# Mutating an antibody Fv against a DUF3848 protein

The starting design is an antibody Fv whose heavy-chain and light-chain loops sit across a mostly helical face of a DUF3848 domain-containing protein from a Clostridiaceae bacterium. All structures and binding effects here are computed predictions, not experimental findings.

Target: MEEKIRQELYSKMEKELKDYKDSLKSKTPEEIMNSAYQLALKEEMICNFYPECLIYDIEDIKRLNKKSQPLQELYDDWMDSDMNINQLLEDNINDYFLKLKDEQEKKKNNRER

Starting design: VH: DVQLVESGGGLVQPGGSLRLSCTVSGIDVDDYHFTWVRQAPGKGLEYIGYIYDDGSADYADSVKGRFTISKDTSKNTVYLQMNSLRAEDTAVYYCARQEYKYLAFDLWGQGTLVTVSS VL: DIQMTQSPSTLSASVGDRVTITCQSSQNVSRGFSLSWYQQKPGKAPKLLIYWTSKLQSGVPSRFSGSGSGTEFTLTISSLQPDDFATYYCAGARIGEPWTFGQGTKLEIK

Numbering runs sequentially along each chain. Heavy-chain Y52 lies against target E14, K15 and K18, and heavy-chain Y100 against target Q7 and S11. Heavy-chain L103 and light-chain W52 and I95 gather around target Y50. Salt bridges join heavy-chain D31 to target K4, and light-chain R31 and E97 to target E44 and K21, respectively.

Each mutant is compared with its parent, the best design so far.

## Heavy-chain D58N and Y100S, light-chain G32Y

What happens when one tyrosine goes, another arrives and an acid turns neutral?

Result: Computed binding goes down, and the mutant cannot be placed reliably. Serine lacks the ring that covers target Q7 and S11, while tyrosine may crowd the glycine site near target C47. Neither is separable from D58N.

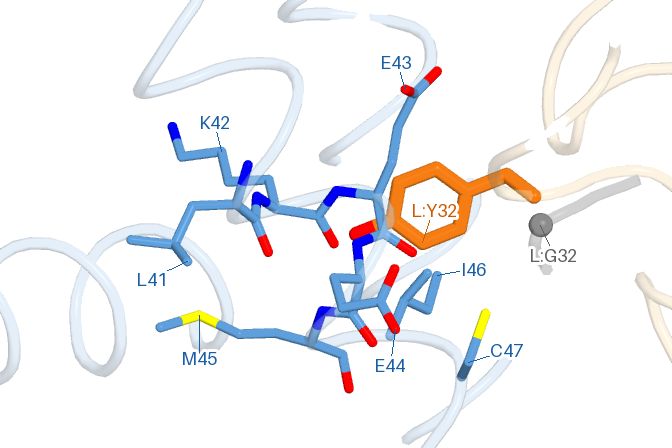
Light-chain G32Y is overlaid on the parent's pose, old residue gray and new orange, with target L41 through C47 in blue. Throughout, dashed lines are the polar contacts of just the one model drawn; a bond that most other predictions lack is treated as absent in the text.

## Heavy-chain H33D, light-chain E97D

How do two aspartates fare?

Result: The pair is predicted to be deleterious, with no dependable pose. Heavy-chain H33 hydrogen-bonds to target E14 in this parent, so an acid might be repelled here. The shorter light-chain D97 might also miss target K21.

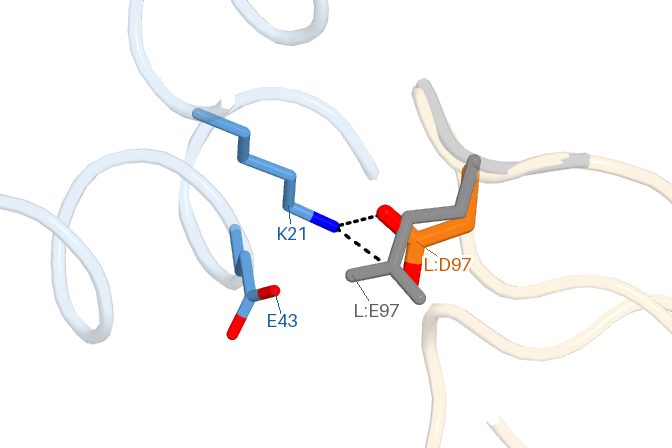
Light-chain E97D appears with target K21 and E43.

## Heavy-chain Y52T, Y100A and L103T

What does shrinking three contact residues do?

Result: It is predicted to be damaging. The new contacts are uncertain, but smaller side chains probably give up packing along the target helix from Q7 to K18 and against target Y50.

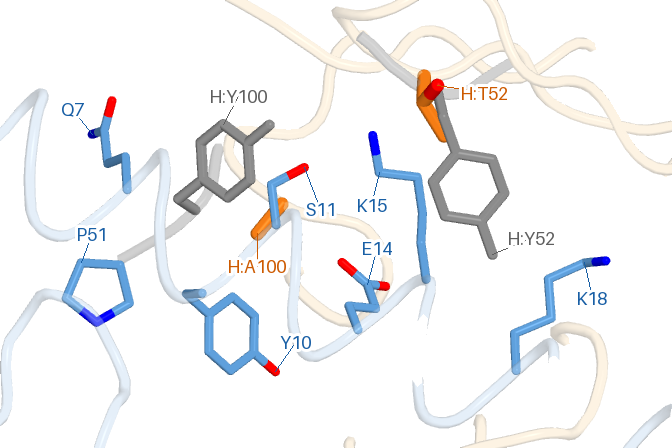
Heavy-chain Y100A and Y52T are overlaid on the parent's pose near target Q7, S11, E14 and K18.

## Heavy-chain Y52S, light-chain G32L

What if one chain loses bulk while the other gains it?

Result: Computed binding falls, and no clear pose emerges. Serine probably cannot cover the hydrocarbon stems of target K15 and K18 as tyrosine does, and leucine may strain the light-chain loop.

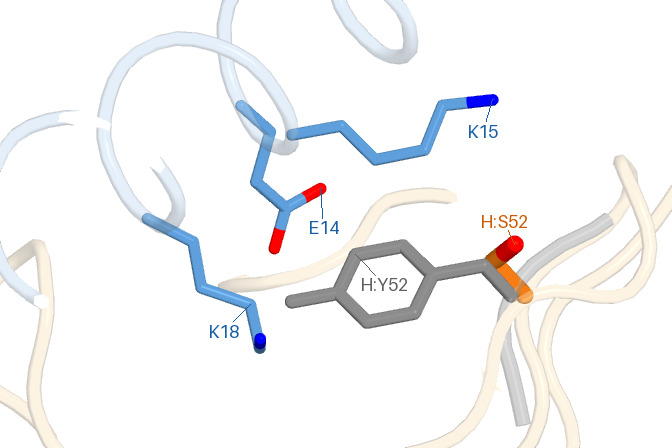
Heavy-chain Y52S is overlaid on the parent's pose beside target E14, K15 and K18.

## Heavy-chain D53I, light-chain W52S

How does trading an acid for a hydrophobe combine with removing a tryptophan?

Result: The combination is predicted to be beneficial and becomes the parent. Heavy-chain I53 rests against target S11, replacing a hydrogen bond, and heavy-chain D31 gains packing with target K4. Light-chain S52 loses contact with target Y50, and heavy-chain H33 its bond to target E14. The new packing may outweigh these losses.

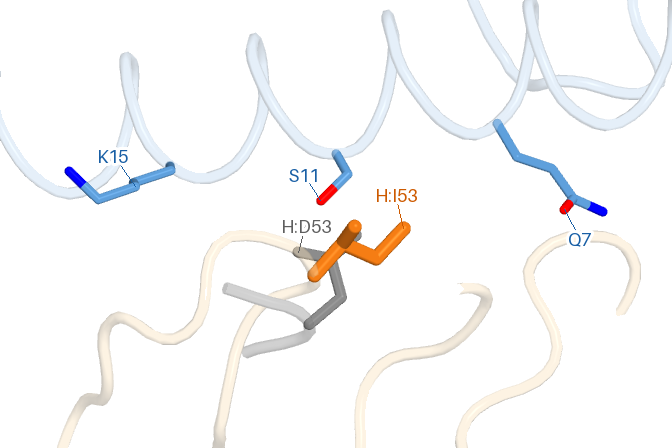
Heavy-chain D53I appears with target Q7, S11 and K15.

## Heavy-chain Y100A and L103F, light-chain G96L

What follows from relocating an aromatic ring and enlarging a glycine?

Result: Computed binding drops sharply, leaving the placement unresolved. Alanine cannot match the tyrosine's reach across target Q7, Y10, S11 and P51, and either larger residue could add crowding.

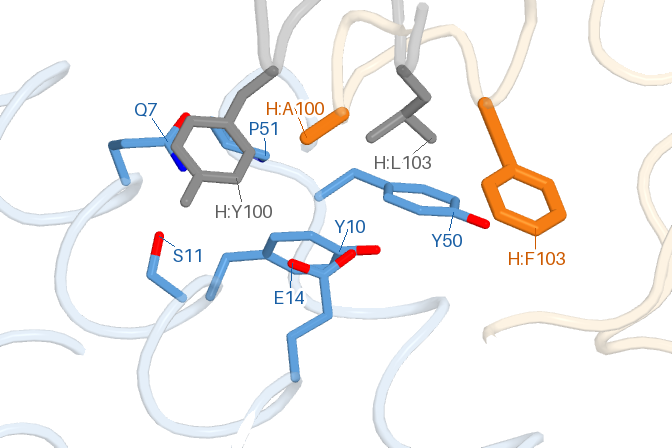
Heavy-chain Y100A and L103F appear with target Q7, Y10, Y50 and P51.

## Heavy-chain D58Q, light-chain G96E

What if a negative charge moves between chains?

Result: This is predicted to be strongly deleterious, with no trustworthy pose. In the parent, heavy-chain D58 leans on target K18, and light-chain G96 grazes target E14, K18 and K21. Despite the nearby lysines, glutamate may lack room or be repelled by target E14.

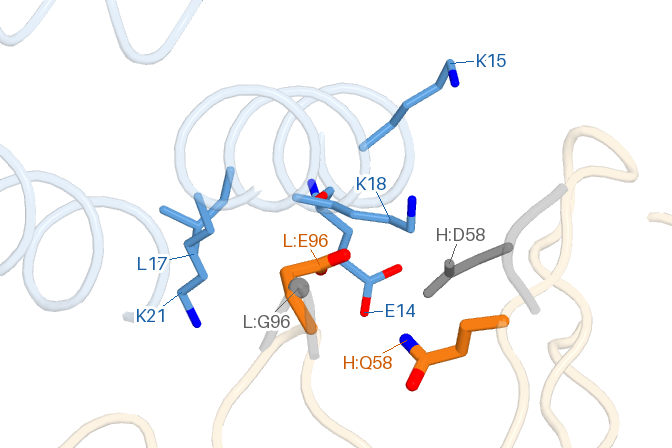
Light-chain G96E and heavy-chain D58Q appear with target E14, K18 and K21.

## Heavy-chain Y50R, light-chain I95G and G96D

How does the interface respond to two new charges and a deleted side chain?

Result: Computed binding goes far down, and the arrangement is uncertain. Glycine removes the side chain that meets target L17, I46 and Y50, plausibly exposing this hydrophobic patch. The hydrogen bond from heavy-chain Y50 to target E14 may also be lost.

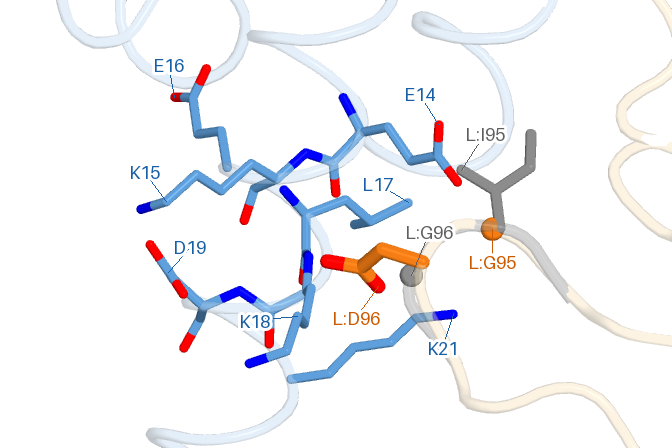
Light-chain I95G and G96D are overlaid on the parent's pose near target E14, L17, K18 and K21.

## Heavy-chain Y100T, light-chain G96P

What do a smaller hydroxyl side chain and a stiffer backbone bring?

Result: Together they are predicted to be severely damaging. Without a reliable pose, the reasons are inferred: threonine lacks tyrosine's broad surface, and proline may forbid a loop shape that glycine allows.

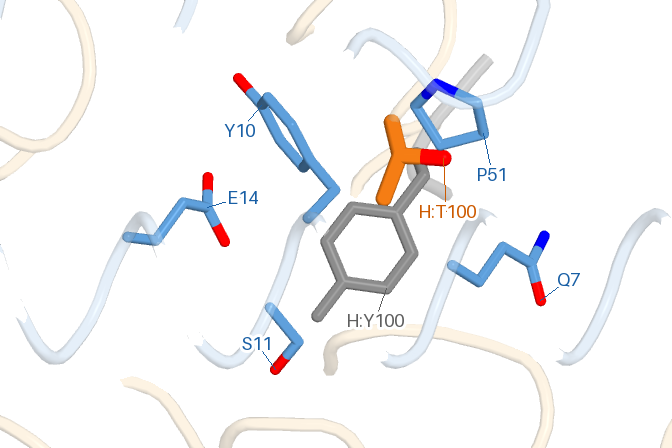
Heavy-chain Y100T appears with target Q7, Y10, S11 and P51.

## Heavy-chain I53L, light-chain I95V

How do two conservative aliphatic swaps fare?

Result: Computed binding goes up, and both mutations carry forward. Heavy-chain L53 extends its packing from target S11 to Q7 and E8. Light-chain V95 covers less but keeps target L17, I46 and a backbone hydrogen bond to K21.

Heavy-chain Y100 gains contact with target R6 and a hydrogen bond to the target F49 backbone. Heavy-chain D31 trades packing with target K4 for a backbone bond to Q7, while heavy-chain K101 loses a salt bridge to target E3. Better seating of the heavy chain may explain the gain.

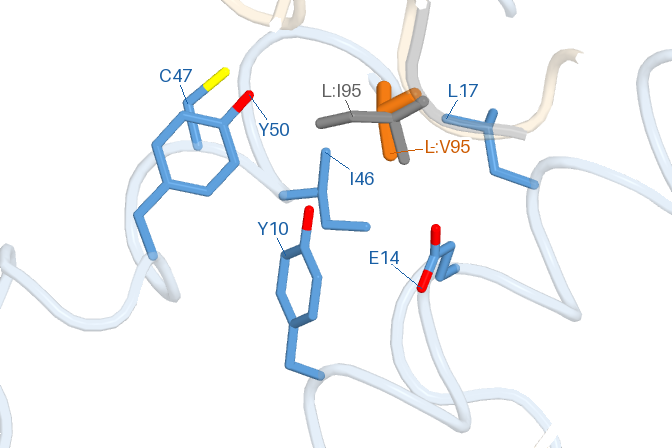
Light-chain I95V appears with target E14, L17, I46 and Y50.

## Heavy-chain Y52F and A57T, light-chain R31Y

What happens when an arginine becomes aromatic alongside two modest swaps?

Result: The mutant is predicted to be highly deleterious and has no settled pose. Tyrosine cannot reproduce the salt bridge from light-chain R31 to target E44. The heavy-chain mutations near target K18 may also contribute.

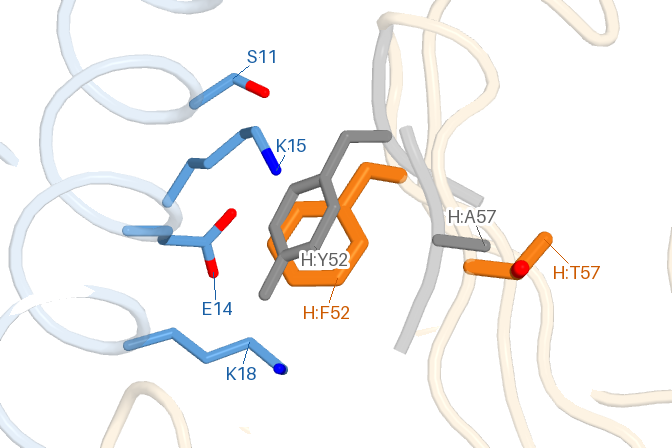
Heavy-chain Y52F and A57T appear with target S11, E14, K15 and K18.

## Heavy-chain L53F and L103M, light-chain G32V

What does reshaping three nonpolar positions do?

Result: Computed binding declines. Heavy-chain F53 meets the same residues as leucine, but heavy-chain M103 keeps only target Y10, losing Y50 and P51. Light-chain V32 touches target E43 and C47 in place of glycine's backbone bond to target Y50, which light-chain R31 takes over.

Heavy-chain Y100 also loses target R6 and F49. These losses seem to outweigh a new salt bridge from light-chain R94 to target E43, which comes with a like charge nearby at target K21.

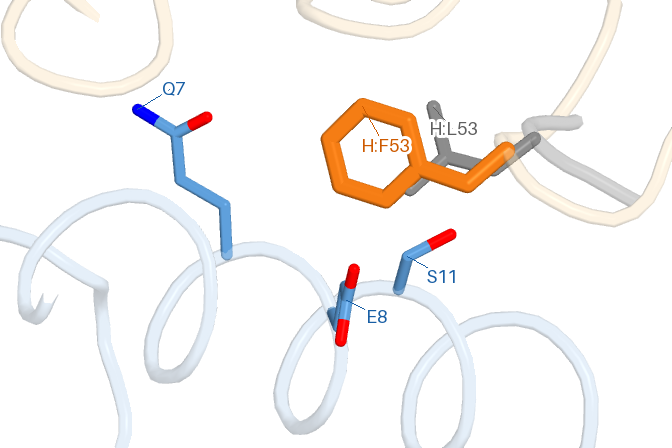
Heavy-chain L53F appears with target Q7, E8 and S11.

## Heavy-chain H33D and L53I, light-chain S52W

What happens when three previously seen residues come together?

Result: The set is predicted to be strongly advantageous and becomes the parent. Light-chain W52 lies against target Y50 and P51, where serine has no steady contact. Heavy-chain D33 keeps histidine's hydrogen bond to target S11, and heavy-chain I53 adds one through its backbone. Heavy-chain D58 gains a salt bridge to target K15, though some packing on target K15, K18 and E44 is lost elsewhere.

H33D also appears in the losing pair with light-chain E97D, so its companions or surroundings probably matter. No single mutation can take the credit.

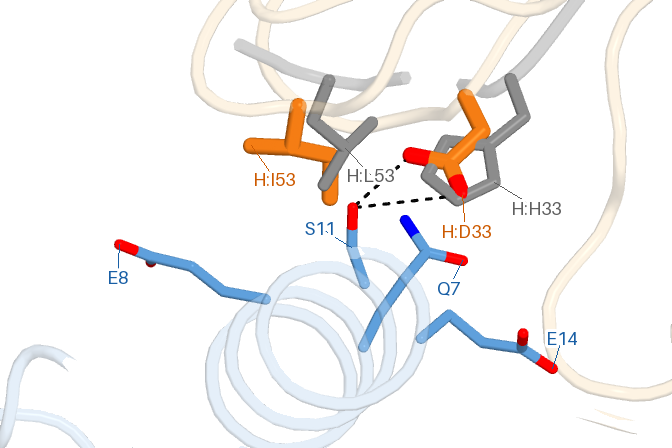
Heavy-chain L53I and H33D appear with target Q7, E8, S11 and E14.

## Heavy-chain D58Q, light-chain R31D

What if one charge is removed and another reversed?

Result: Computed binding falls steeply, with no credible placement. The likely cause is the loss of salt bridges to target K15 and E44, with light-chain D31 now facing an acid.

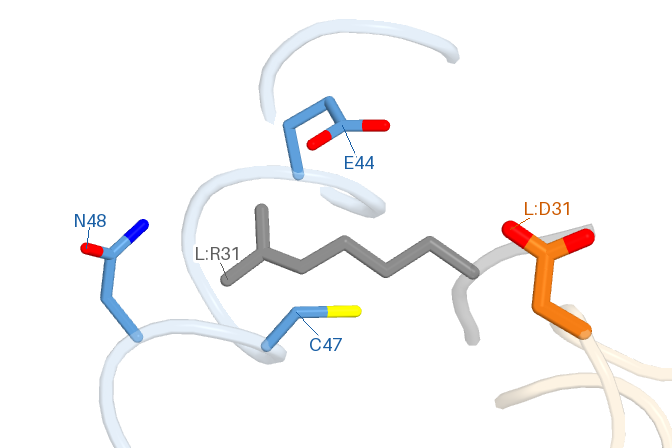
Light-chain R31D is overlaid on the parent's pose beside target E44, C47 and N48.

## The final design: heavy-chain H33D and D53I, light-chain I95V

Best design overall: VH: DVQLVESGGGLVQPGGSLRLSCTVSGIDVDDYDFTWVRQAPGKGLEYIGYIYIDGSADYADSVKGRFTISKDTSKNTVYLQMNSLRAEDTAVYYCARQEYKYLAFDLWGQGTLVTVSS VL: DIQMTQSPSTLSASVGDRVTITCQSSQNVSRGFSLSWYQQKPGKAPKLLIYWTSKLQSGVPSRFSGSGSGTEFTLTISSLQPDDFATYYCAGARVGEPWTFGQGTKLEIK

With these three net mutations, predicted binding is far better than at the start. Confidence in the modelled interface is moderate.

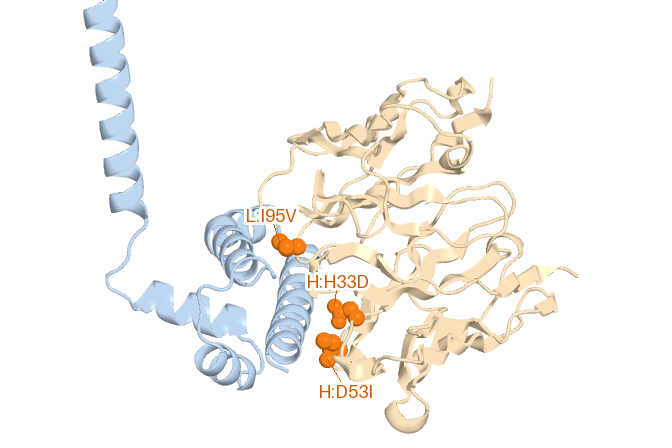
The whole final complex shows the target in pale blue, the binder in pale orange and the side chains changed from the start as orange spheres.

## What this target wants

The predictions favor aromatic rings at heavy-chain Y52 and Y100 along the target helix, and hydrophobic cover of target Y50 and P51 by heavy-chain L103 and light-chain W52. Branched aliphatic residues suit heavy-chain position 53, beside target S11, and light-chain position 95, over target L17 and I46.

Around this packing, they favor complementary charges: heavy-chain D31 and D58 for target K4 and K15, and light-chain R31 and E97 for target E44 and K21. A polar residue at heavy-chain position 33 hydrogen-bonds to target S11.

They disfavor shrinking the two heavy-chain tyrosines, removing the charge at heavy-chain D58 or light-chain R31, and replacing light-chain G32 or G96, whose backbones bond to target Y50 and E14. Because every mutant combines mutations, each preference remains an inference.